The target was bacterial translation initiation factor IF-1.

Target sequence: MSKEDVIEVQGKVIEVLPYQSYRVELEKSGAQIIAYPSGKMRIKSIKIIEGDSVKVEISPYDLTKGRIVWRDKN

Starting antibody Fv, numbered sequentially along each chain: VH: EVQLVESGPALVKPTQTLTLTCSFSGFSLSSGIVVVSWIRQPPGKALEWLALILIVDDLTYITYSSSLKTRLTISKDTSKSQVVLTMTNMDPVDTATYYCARVYPDLETKTSYLDLWGRGTLVTVSS VL: QPVLTQPPSASGTPGQRVTISCSGSSSNIGSEDVSWYQQVPGTAPKLLIYGDSNRPSGVPDRFSGSKSATSASLAISGLQSEDEADYYCAAPDKDRGEFQVFGGGTKLTVL

Modelled complex:
């Protein structure tokens, strides 16, 4: 997977939203983004709750949503 | 209150390198997601997208027009609130008004768009 | 050649309704949001429509945008003389890897 296609950032889930979406606060800036679990995370039925630390991929082609690719239970 | 202003030379000779600066105010390069795009418009012709820089949490992503990417470099200077575009090997066909613009990621409508444009700076390339 | 195809010109008389088309493909308009920009001669472009059909604050409701399949349309009802301008559609293009591709622009003349 090329880094030219996405940015990976750390964030914290601050709200669980409908339709398997989440509001994530980015670690360094405090900016908020809406993020969705990756297909792999959905297949593994990984539950994401408020307070979880996540790694989010952001694509320049859709700046309004991120893709959650990793979850820590912090 | 948020503003972008382009600056640079009005006249460039063929083969020279063009350096343009986009200065902005009313927001910080370190405040969340910042996206700046460069667009040009030859006199009497259509808009042409050149480059984009995305800045998120100290990380950057840069992409260029596929036809011009070997000639373009974009960078940032956070301390001066500036984005810089460099274009090498200028030719008379590169004569255009150059714009910088902000890409606003609208979370409510889940779309992004060029919501603020600089006034543009005309660059003439003549021998 | 622009990636998005617009008619090079359009015209109408005050009070009429005018539409401007924008034809693309599945890699841009068919899968991505369309925006429209108005450019009064001698000035920078200005956002007119975003997200296919949304108007930013300050844009009159006589401007409307729509999209069907791989084509987008800008409609201007109640045409006024100050609407004389160039109009550009834009969208990302996934296959080209480009953040924005623009239409060739449409020069609207108010008669």
């Amino acid at each position: 997977m090329s880094k030219e296609d996405v940015i990976e950032v750390q964030g914290k889930v601050i709200e669980v939203l409908p339709y398997q979406s989440y509001r994530v606060e980015l670690e360094k800036s405090g900016a908020q983004i809406i993020a969705y679990p990756s297909g792999k995370m959905r297949i593994k039925s990984i539950k994401i709750i408020e307070g979880d630390s996540v790694k989010v991929e952001i694509s320049p082609y859709d700046l309004t949503k991120g893709r959650i690719v990793w979850r820590d239970k912090n | 209150e948020v503003q972008l202003v382009e600056s640079g030379p009005a006249l460039v000779k063929p083969t020279q390198t063009l350096t343009l600066t986009c200065s902005f105010s009313g927001f910080s390069l370190s405040s969340g997601i910042v996206v700046v795009s460069w667009i040009r418009q030859p006199p009497g012709k259509a808009l042409e997208w050149l480059a984009l820089i995305l800045i998120v949490d100290d990380l950057t992503y840069i992409t260029y027009s596929s036809s011009l990417k070997t000639r373009l470099t974009i960078s940032k200077d956070t301390s001066k609130s500036q984005v810089v575009l460099t274009m090498t090997n200028m030719d008379p066909v590169d004569t255009a008004t150059y714009y910088c613009a902000r890409v606003y990621p609208d979370l409510e409508t889940k779309t992004s768009y060029l919501d603020l444009w600089g006034r543009g700076t005309l660059v003439t390339v003549s021998s | 050649q622009p990636v998005l195809t617009q008619p090079p010109s359009a015209s109408g008389t005050p009070g009429q309704r005018v539409t401007i088309s924008c034809s693309g493909s599945s890699s841009n308009i068919g899968s991505e949001d369309v925006s429209w920009y108005q450019q009064v001669p001698g000035t920078a472009p200005k956002l007119l429509i975003y997200g296919d059909s949304n108007r930013p604050s300050g844009v009159p409701d006589r401007f409307s945008g729509s999209k069907s399949a791989t084509s987008a349309s800008l409609a201007i009802s109640g045409l006024q003389s100050e609407d004389e301008a160039d109009y550009y559609c834009a969208a990302p293009d996934k296959d080209r890897g480009e953040f924005q591709v623009f239409g060739g622009g449409t020069k609207l003349t108010v008669l």

Every structure and effect described here was computed, not measured.

Trial 1 combined heavy-chain S112D with light-chain F99I and was predicted to be neutral, leaving the starting design as the baseline. Both original residues had only grazed the target. Heavy-chain Asp112 hydrogen-bonded to the backbone of target Leu63, and light-chain Ile99 rested against target Pro60 and Tyr61. However, the new carboxylate lay near target Asp62, where repulsion may have cancelled those gains.

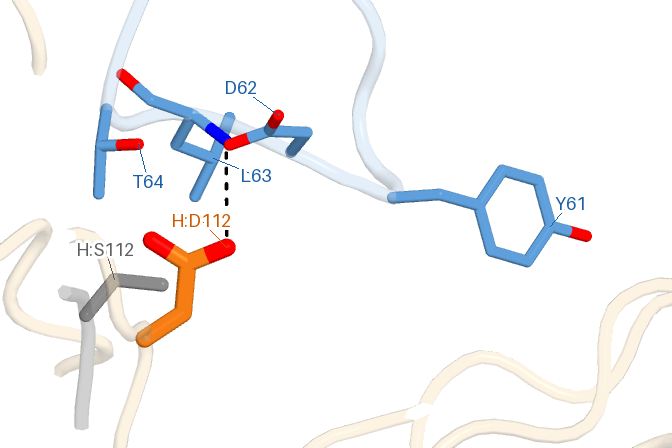
Heavy-chain S112D beside target Tyr61 to Thr64, with the old side chain gray, the new one orange and target residues blue. Here and below, any dashes link polar atoms that lie close in one sampled model; the discussion ignores those that don't recur across predictions.

In trial 2, heavy-chain L54Y and D58S with light-chain F99D ranked far lower. Heavy-chain Leu54, in CDR-H2, had lain against target Ile7 and Leu63. Tyrosine might have crowded that hydrophobic patch, and aspartate might have been a poor neighbor for target Pro60, but the variant could not be placed reliably, so both explanations were conjecture.

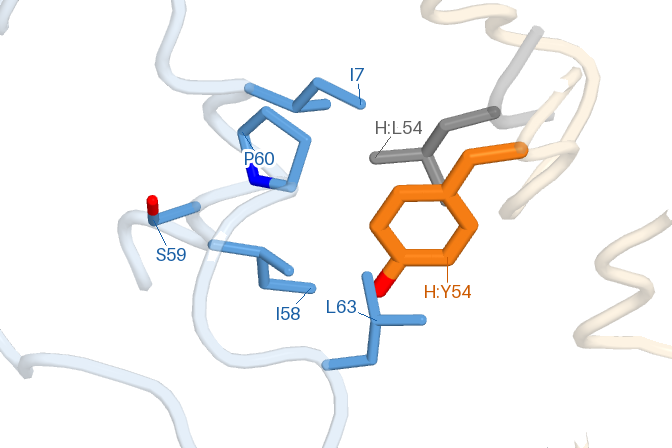
Heavy-chain L54Y among target Ile7, Ile58, Pro60 and Leu63.

Trial 3 paired heavy-chain I33L and S112D, and predicted binding was weaker. Heavy-chain Asp112 again bonded to the backbone of target Leu63 while approaching Asp62. In CDR-H1, the new leucine lost a faint contact with target Ile33, suggesting that side-chain shape mattered even at this loosely engaged position.

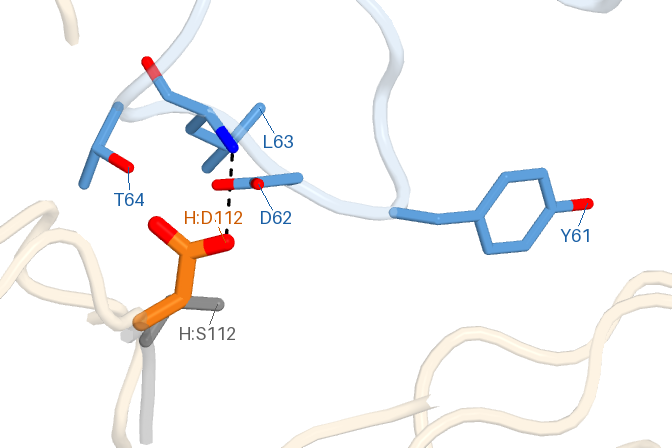
Heavy-chain S112D with target Asp62, Leu63 and Thr64.

Heavy-chain D106P and K110L, in trial 4, were predicted to be strongly deleterious. Both original CDR-H3 residues had merely brushed target Thr64, and the variant gave no dependable binding geometry. Proline restricts the backbone and removes an amide hydrogen, so it may have distorted the loop.

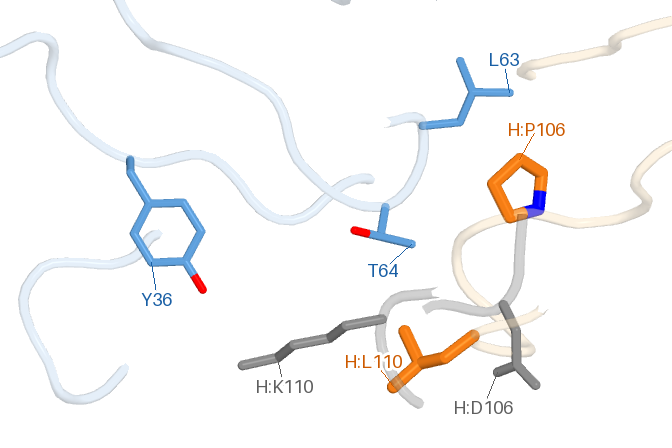
Heavy-chain D106P and K110L near target Tyr36, Leu63 and Thr64.

Trial 5 joined heavy-chain Y61I to K110L and ranked about level with the baseline. Heavy-chain Ile61 kept the tyrosine's contacts with target Asp5, Ile7 and Pro60 and added Val6, while heavy-chain Leu110 met target Ile34 and Lys65. The extra packing brought no clear advantage, and neither edit was kept. Tolerance of K110L here made the proline the likelier culprit in trial 4.

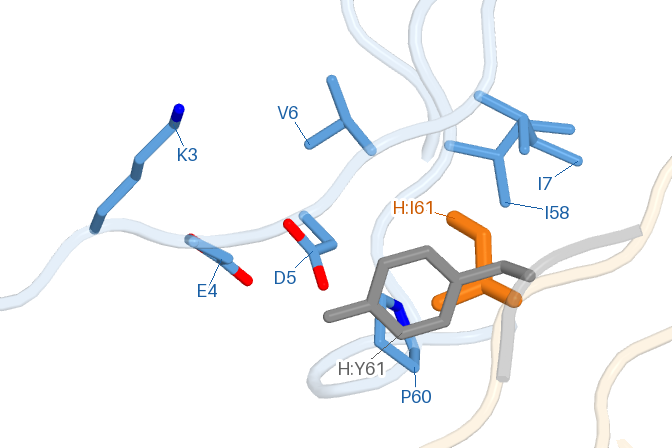
Heavy-chain Y61I beside target Asp5, Val6, Ile7 and Pro60.

Trial 6 introduced heavy-chain D57P, Y61I and T111D, which were expected to reduce affinity sharply. No trustworthy complex emerged. In the baseline, heavy-chain Asp57 had hydrogen-bonded to the backbone of target Lys28 and Ser29 and to the Ser29 side chain, a network that proline could not reproduce. That loss was a plausible cause, although the new acid near target Thr64 may have contributed.

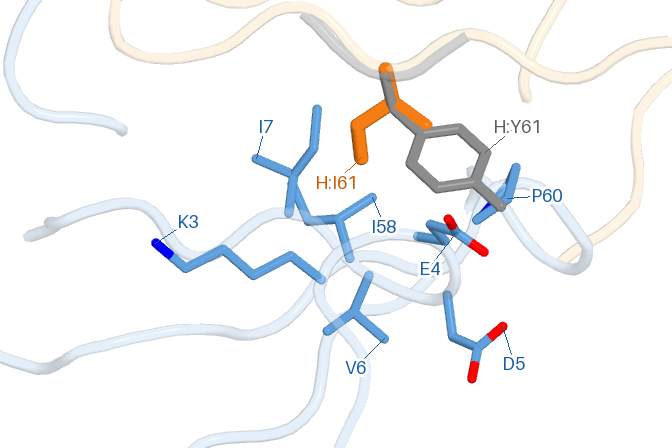
Heavy-chain Y61I, overlaid on the baseline pose, near target Asp5, Ile7 and Pro60.

In trial 7, heavy-chain I33M and T60E were predicted to be beneficial, and both entered the baseline. Heavy-chain Met33 stayed loosely against target Ala31, Ile33 and Leu63 and also reached Ile58, perhaps because its flexible chain suited that hydrophobic surface. Heavy-chain Glu60, like the threonine, only skimmed target Ile7. Elsewhere, heavy-chain Leu54 lost its packing, but CDR-H3 engaged more closely: its Leu107 met target Ile33, and its Lys110 and Ser112 hydrogen-bonded to target Lys65 and Leu63, respectively. The benefit may therefore have been indirect.

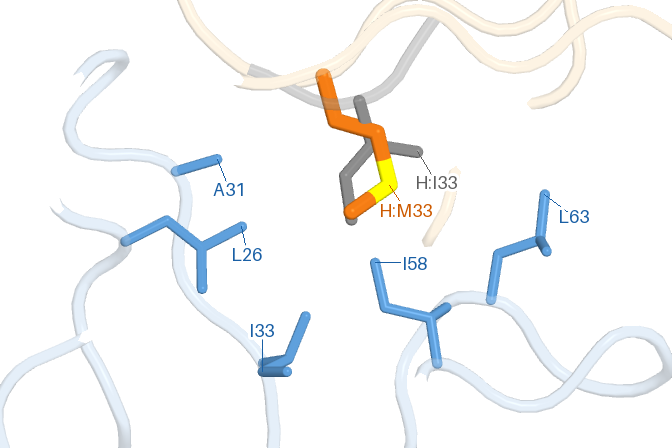
Heavy-chain I33M among target Leu26, Ala31, Ile33, Ile58 and Leu63.

Predicted binding was far weaker with trial 8's edits.

Wait-free reading of this trial starts from its three heavy-chain edits, G32T, Y61V and P105H, which left the binder's placement uncertain. Heavy-chain Tyr61 had covered target Asp5, Ile7 and Pro60 and bonded to the Asp5 backbone, while heavy-chain Pro105 had sat against target Leu63. A short valine and a polar histidine could each have disrupted that fit.

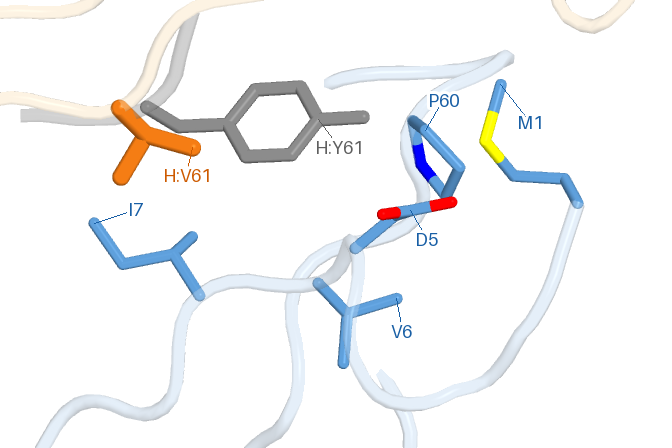
Heavy-chain Y61V, overlaid on the baseline pose, near target Asp5, Ile7 and Pro60.

Trial 9, with heavy-chain Y61H, D106F and T111I, also ranked far lower. There was no reliable pose to interpret. Histidine may have been too short to preserve the bond to target Asp5, or the two hydrophobic replacements near target Thr64 may have unsettled CDR-H3.

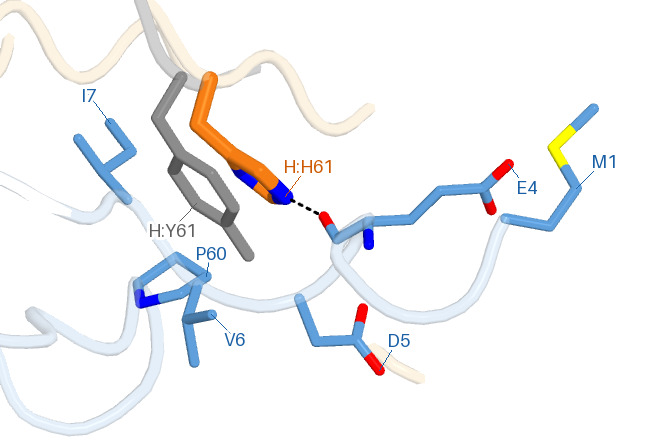
Heavy-chain Y61H beside target Asp5, Val6, Ile7 and Pro60.

Heavy-chain S112T and light-chain F99Y, in trial 10, were predicted to be deleterious. The threonine lost the serine's hydrogen bond to the backbone of target Leu63, and the tyrosine gave up the phenylalanine's packing against that same residue. The bond from heavy-chain Lys110 to target Lys65 also disappeared. Even conservative edits apparently disturbed this region.

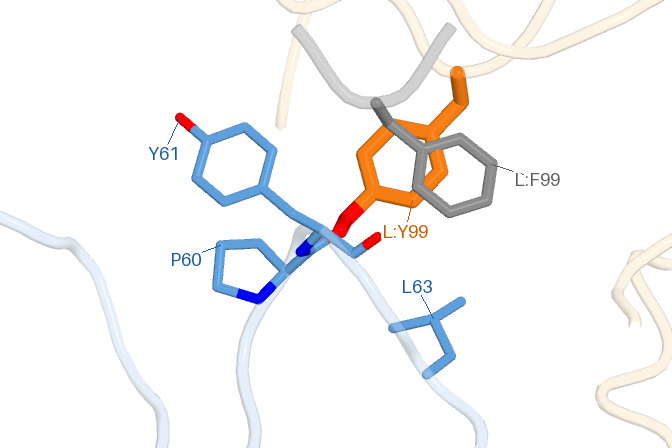
Light-chain F99Y with target Pro60, Tyr61 and Leu63.

Trial 11 made the light-chain edits E32F, K94R and F99W, which were expected to enhance affinity and were carried forward. All three new side chains lay against target Tyr61: Phe32 replaced a glancing contact, Arg94 maintained the lysine's contact, and Trp99 shifted over from target Leu63, which heavy-chain Leu52 now covered. An unfavorable approach between light-chain Asp33 and target Asp62 also vanished. Surrounding the target's tyrosine with broad side chains probably helped, though no single edit could be credited.

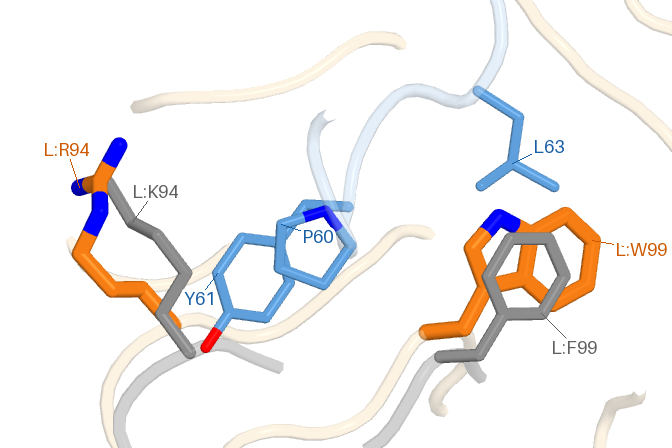
Light-chain F99W and K94R around target Pro60, Tyr61 and Leu63.

With light-chain R94E, G97Y and W99L in trial 12, predicted binding was weaker. Light-chain Glu94 largely withdrew from target Tyr61, and the new tyrosine hardly engaged it. Light-chain Leu99 still met target Pro60 and Tyr61, but offered less surface than tryptophan. A looser enclosure, along with lost heavy-chain contacts to target Ile58, Leu63 and Lys65, could explain the decline.

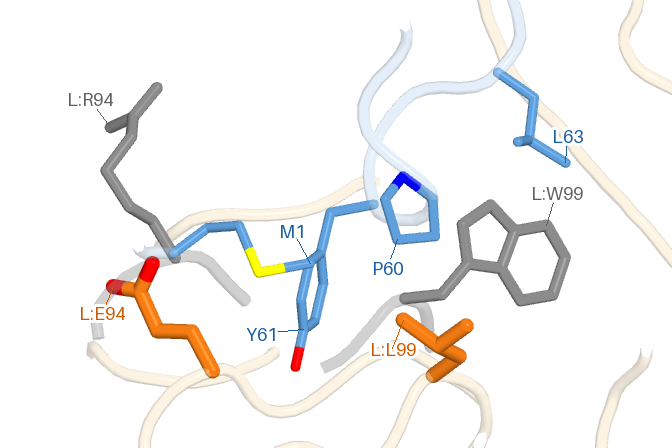
Light-chain W99L and R94E near target Met1, Pro60 and Tyr61.

Trial 13 tested heavy-chain T111V and L114F and ranked lower. Valine removed a hydroxyl and a marginal contact with target Asp62, while heavy-chain position 114 made no lasting target contact with either side chain. These local contacts explained little, although rearranged hydrogen bonds at heavy-chain Lys110 hinted at a shift in CDR-H3.

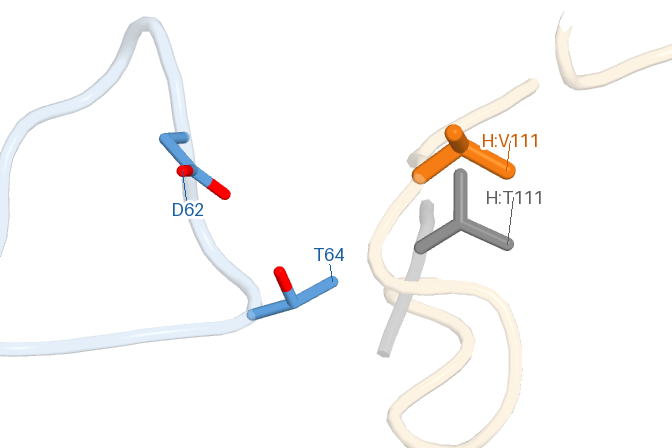
Heavy-chain T111V beside target Asp62 and Thr64.

In trial 14, heavy-chain M33L and T111I with light-chain F32I were expected to reduce affinity greatly. Light-chain Ile32 lost the aromatic ring's contact with target Tyr61, heavy-chain Leu33 no longer reached target Leu26 or Ile58, and heavy-chain Ile111 lost touch with target Asp62. Weakening separate patches at once may have accounted for the large drop.

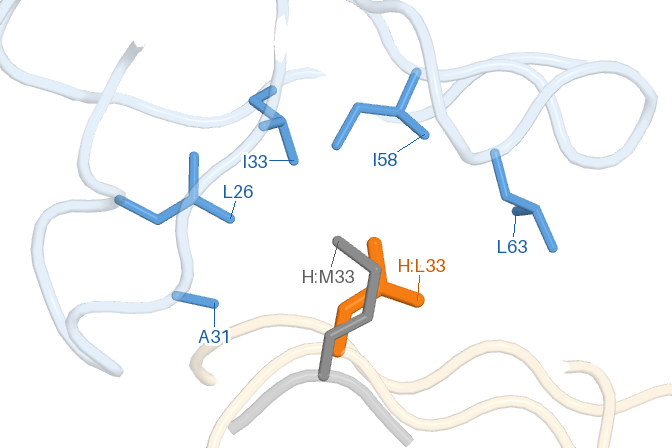
Heavy-chain M33L among target Leu26, Ala31, Ile33, Ile58 and Leu63.

Trial 15 combined heavy-chain L107I with light-chain G97R; predicted binding was stronger, and the pair joined the baseline. Heavy-chain Ile107 kept target Gln32 and Ile33 and exchanged Thr64 for Ile34, lying along the target strand. Nearby, heavy-chain Glu108 gained a salt bridge with target Arg23, and heavy-chain Lys110 settled against target Ile34. Light-chain Arg97 only brushed target Met1 and Tyr61. The contacts pointed toward a better seated CDR-H3, but the edits were not tested separately.

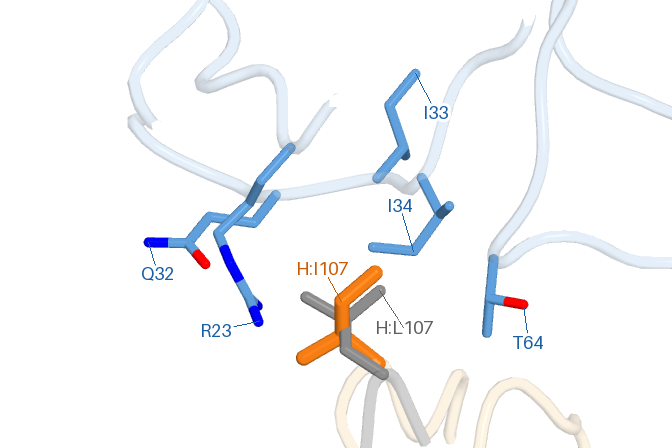
Heavy-chain L107I with target Arg23, Gln32, Ile33, Ile34 and Thr64.

Heavy-chain L54I with light-chain R97I and W99T, in trial 16, ranked lower. Heavy-chain Ile54 traded target Ile58 for Pro60 and Leu63, and light-chain Ile97 remained peripheral. Light-chain Thr99 touched target Pro60 and Tyr61, but light-chain Pro92 lost its hold on that tyrosine, and CDR-H3 lost some packing on target Ile33 and Ile34. These losses and the missing indole ring seemingly outweighed the contacts gained.

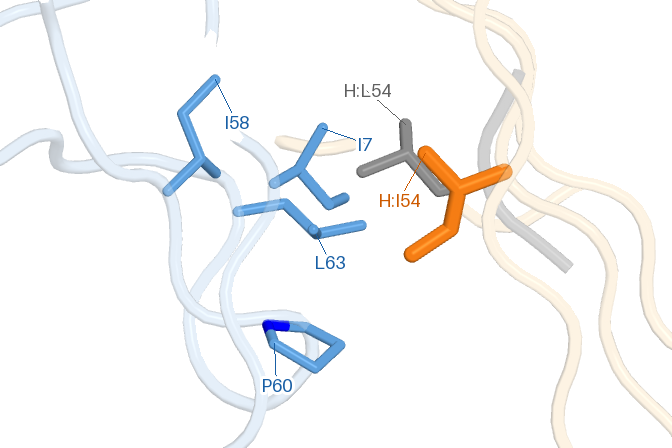
Heavy-chain L54I among target Ile7, Ile58, Pro60 and Leu63.

Trial 17 brought together heavy-chain G32F and E108L with light-chain E98D, a combination predicted to be deleterious. Heavy-chain Phe32 added packing along target Ser29 to Ala31, and light-chain Asp98 stayed at the fringe of target Tyr61. Heavy-chain Leu108, however, forfeited the salt bridge to target Arg23 and found no replacement partner, which probably cost more than the new packing supplied.

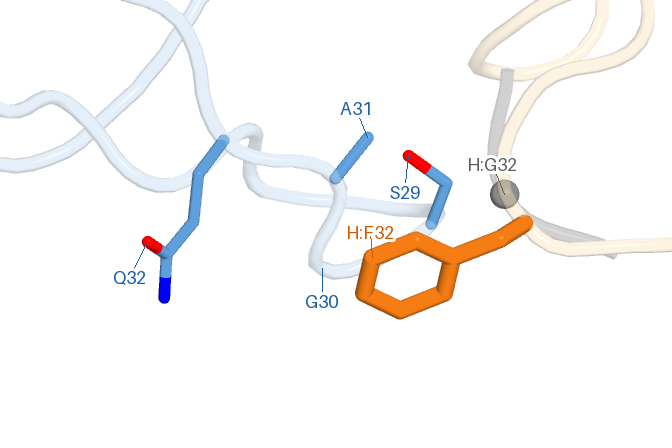
Heavy-chain G32F beside target Ser29, Gly30, Ala31 and Gln32.

The best design was the baseline established in trial 15, which ranked far higher than the start and had a confidently predicted interface. It carried heavy-chain I33M, T60E and L107I and light-chain E32F, K94R, G97R and F99W.

Final sequence: VH: EVQLVESGPALVKPTQTLTLTCSFSGFSLSSGMVVVSWIRQPPGKALEWLALILIVDDLEYITYSSSLKTRLTISKDTSKSQVVLTMTNMDPVDTATYYCARVYPDIETKTSYLDLWGRGTLVTVSS VL: QPVLTQPPSASGTPGQRVTISCSGSSSNIGSFDVSWYQQVPGTAPKLLIYGDSNRPSGVPDRFSGSKSATSASLAISGLQSEDEADYYCAAPDRDRREWQVFGGGTKLTVL

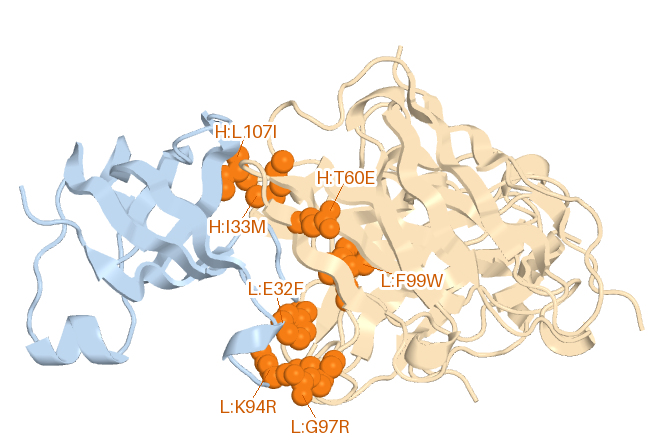
The final complex, with the target pale blue, the binder pale orange and side chains that differ from the start as orange spheres.

Overall, the predictions favored a hydrophobic center bordered by polar anchors. Heavy-chain Val35 and Pro105 met target Leu63, while heavy-chain Leu54, Leu59 and Tyr61 gathered around target Ile7. Heavy-chain Ile107 supplied a branched aliphatic side chain for the target's Gln32 to Ile34 strand, supported by heavy-chain Lys110. Acids suited the edges: heavy-chain Asp57 bonded to the target's Glu27 to Ser29 loop, and heavy-chain Asp58 and Glu108 paired with target Lys28 and Arg23, respectively. On the light chain, the preferred arrangement enclosed target Tyr61 with aromatic Phe32 and Trp99 alongside Pro92 and Arg94.

Because edits always came in groups, the cautions were tentative. The predictions disfavored designs with proline at heavy-chain 57 or 106, leucine at heavy-chain 33, smaller replacements for light-chain Phe32 or Trp99, or a hydrophobic residue in place of heavy-chain Glu108. They favored added packing when it left the polar anchors and the enclosure of target Tyr61 intact.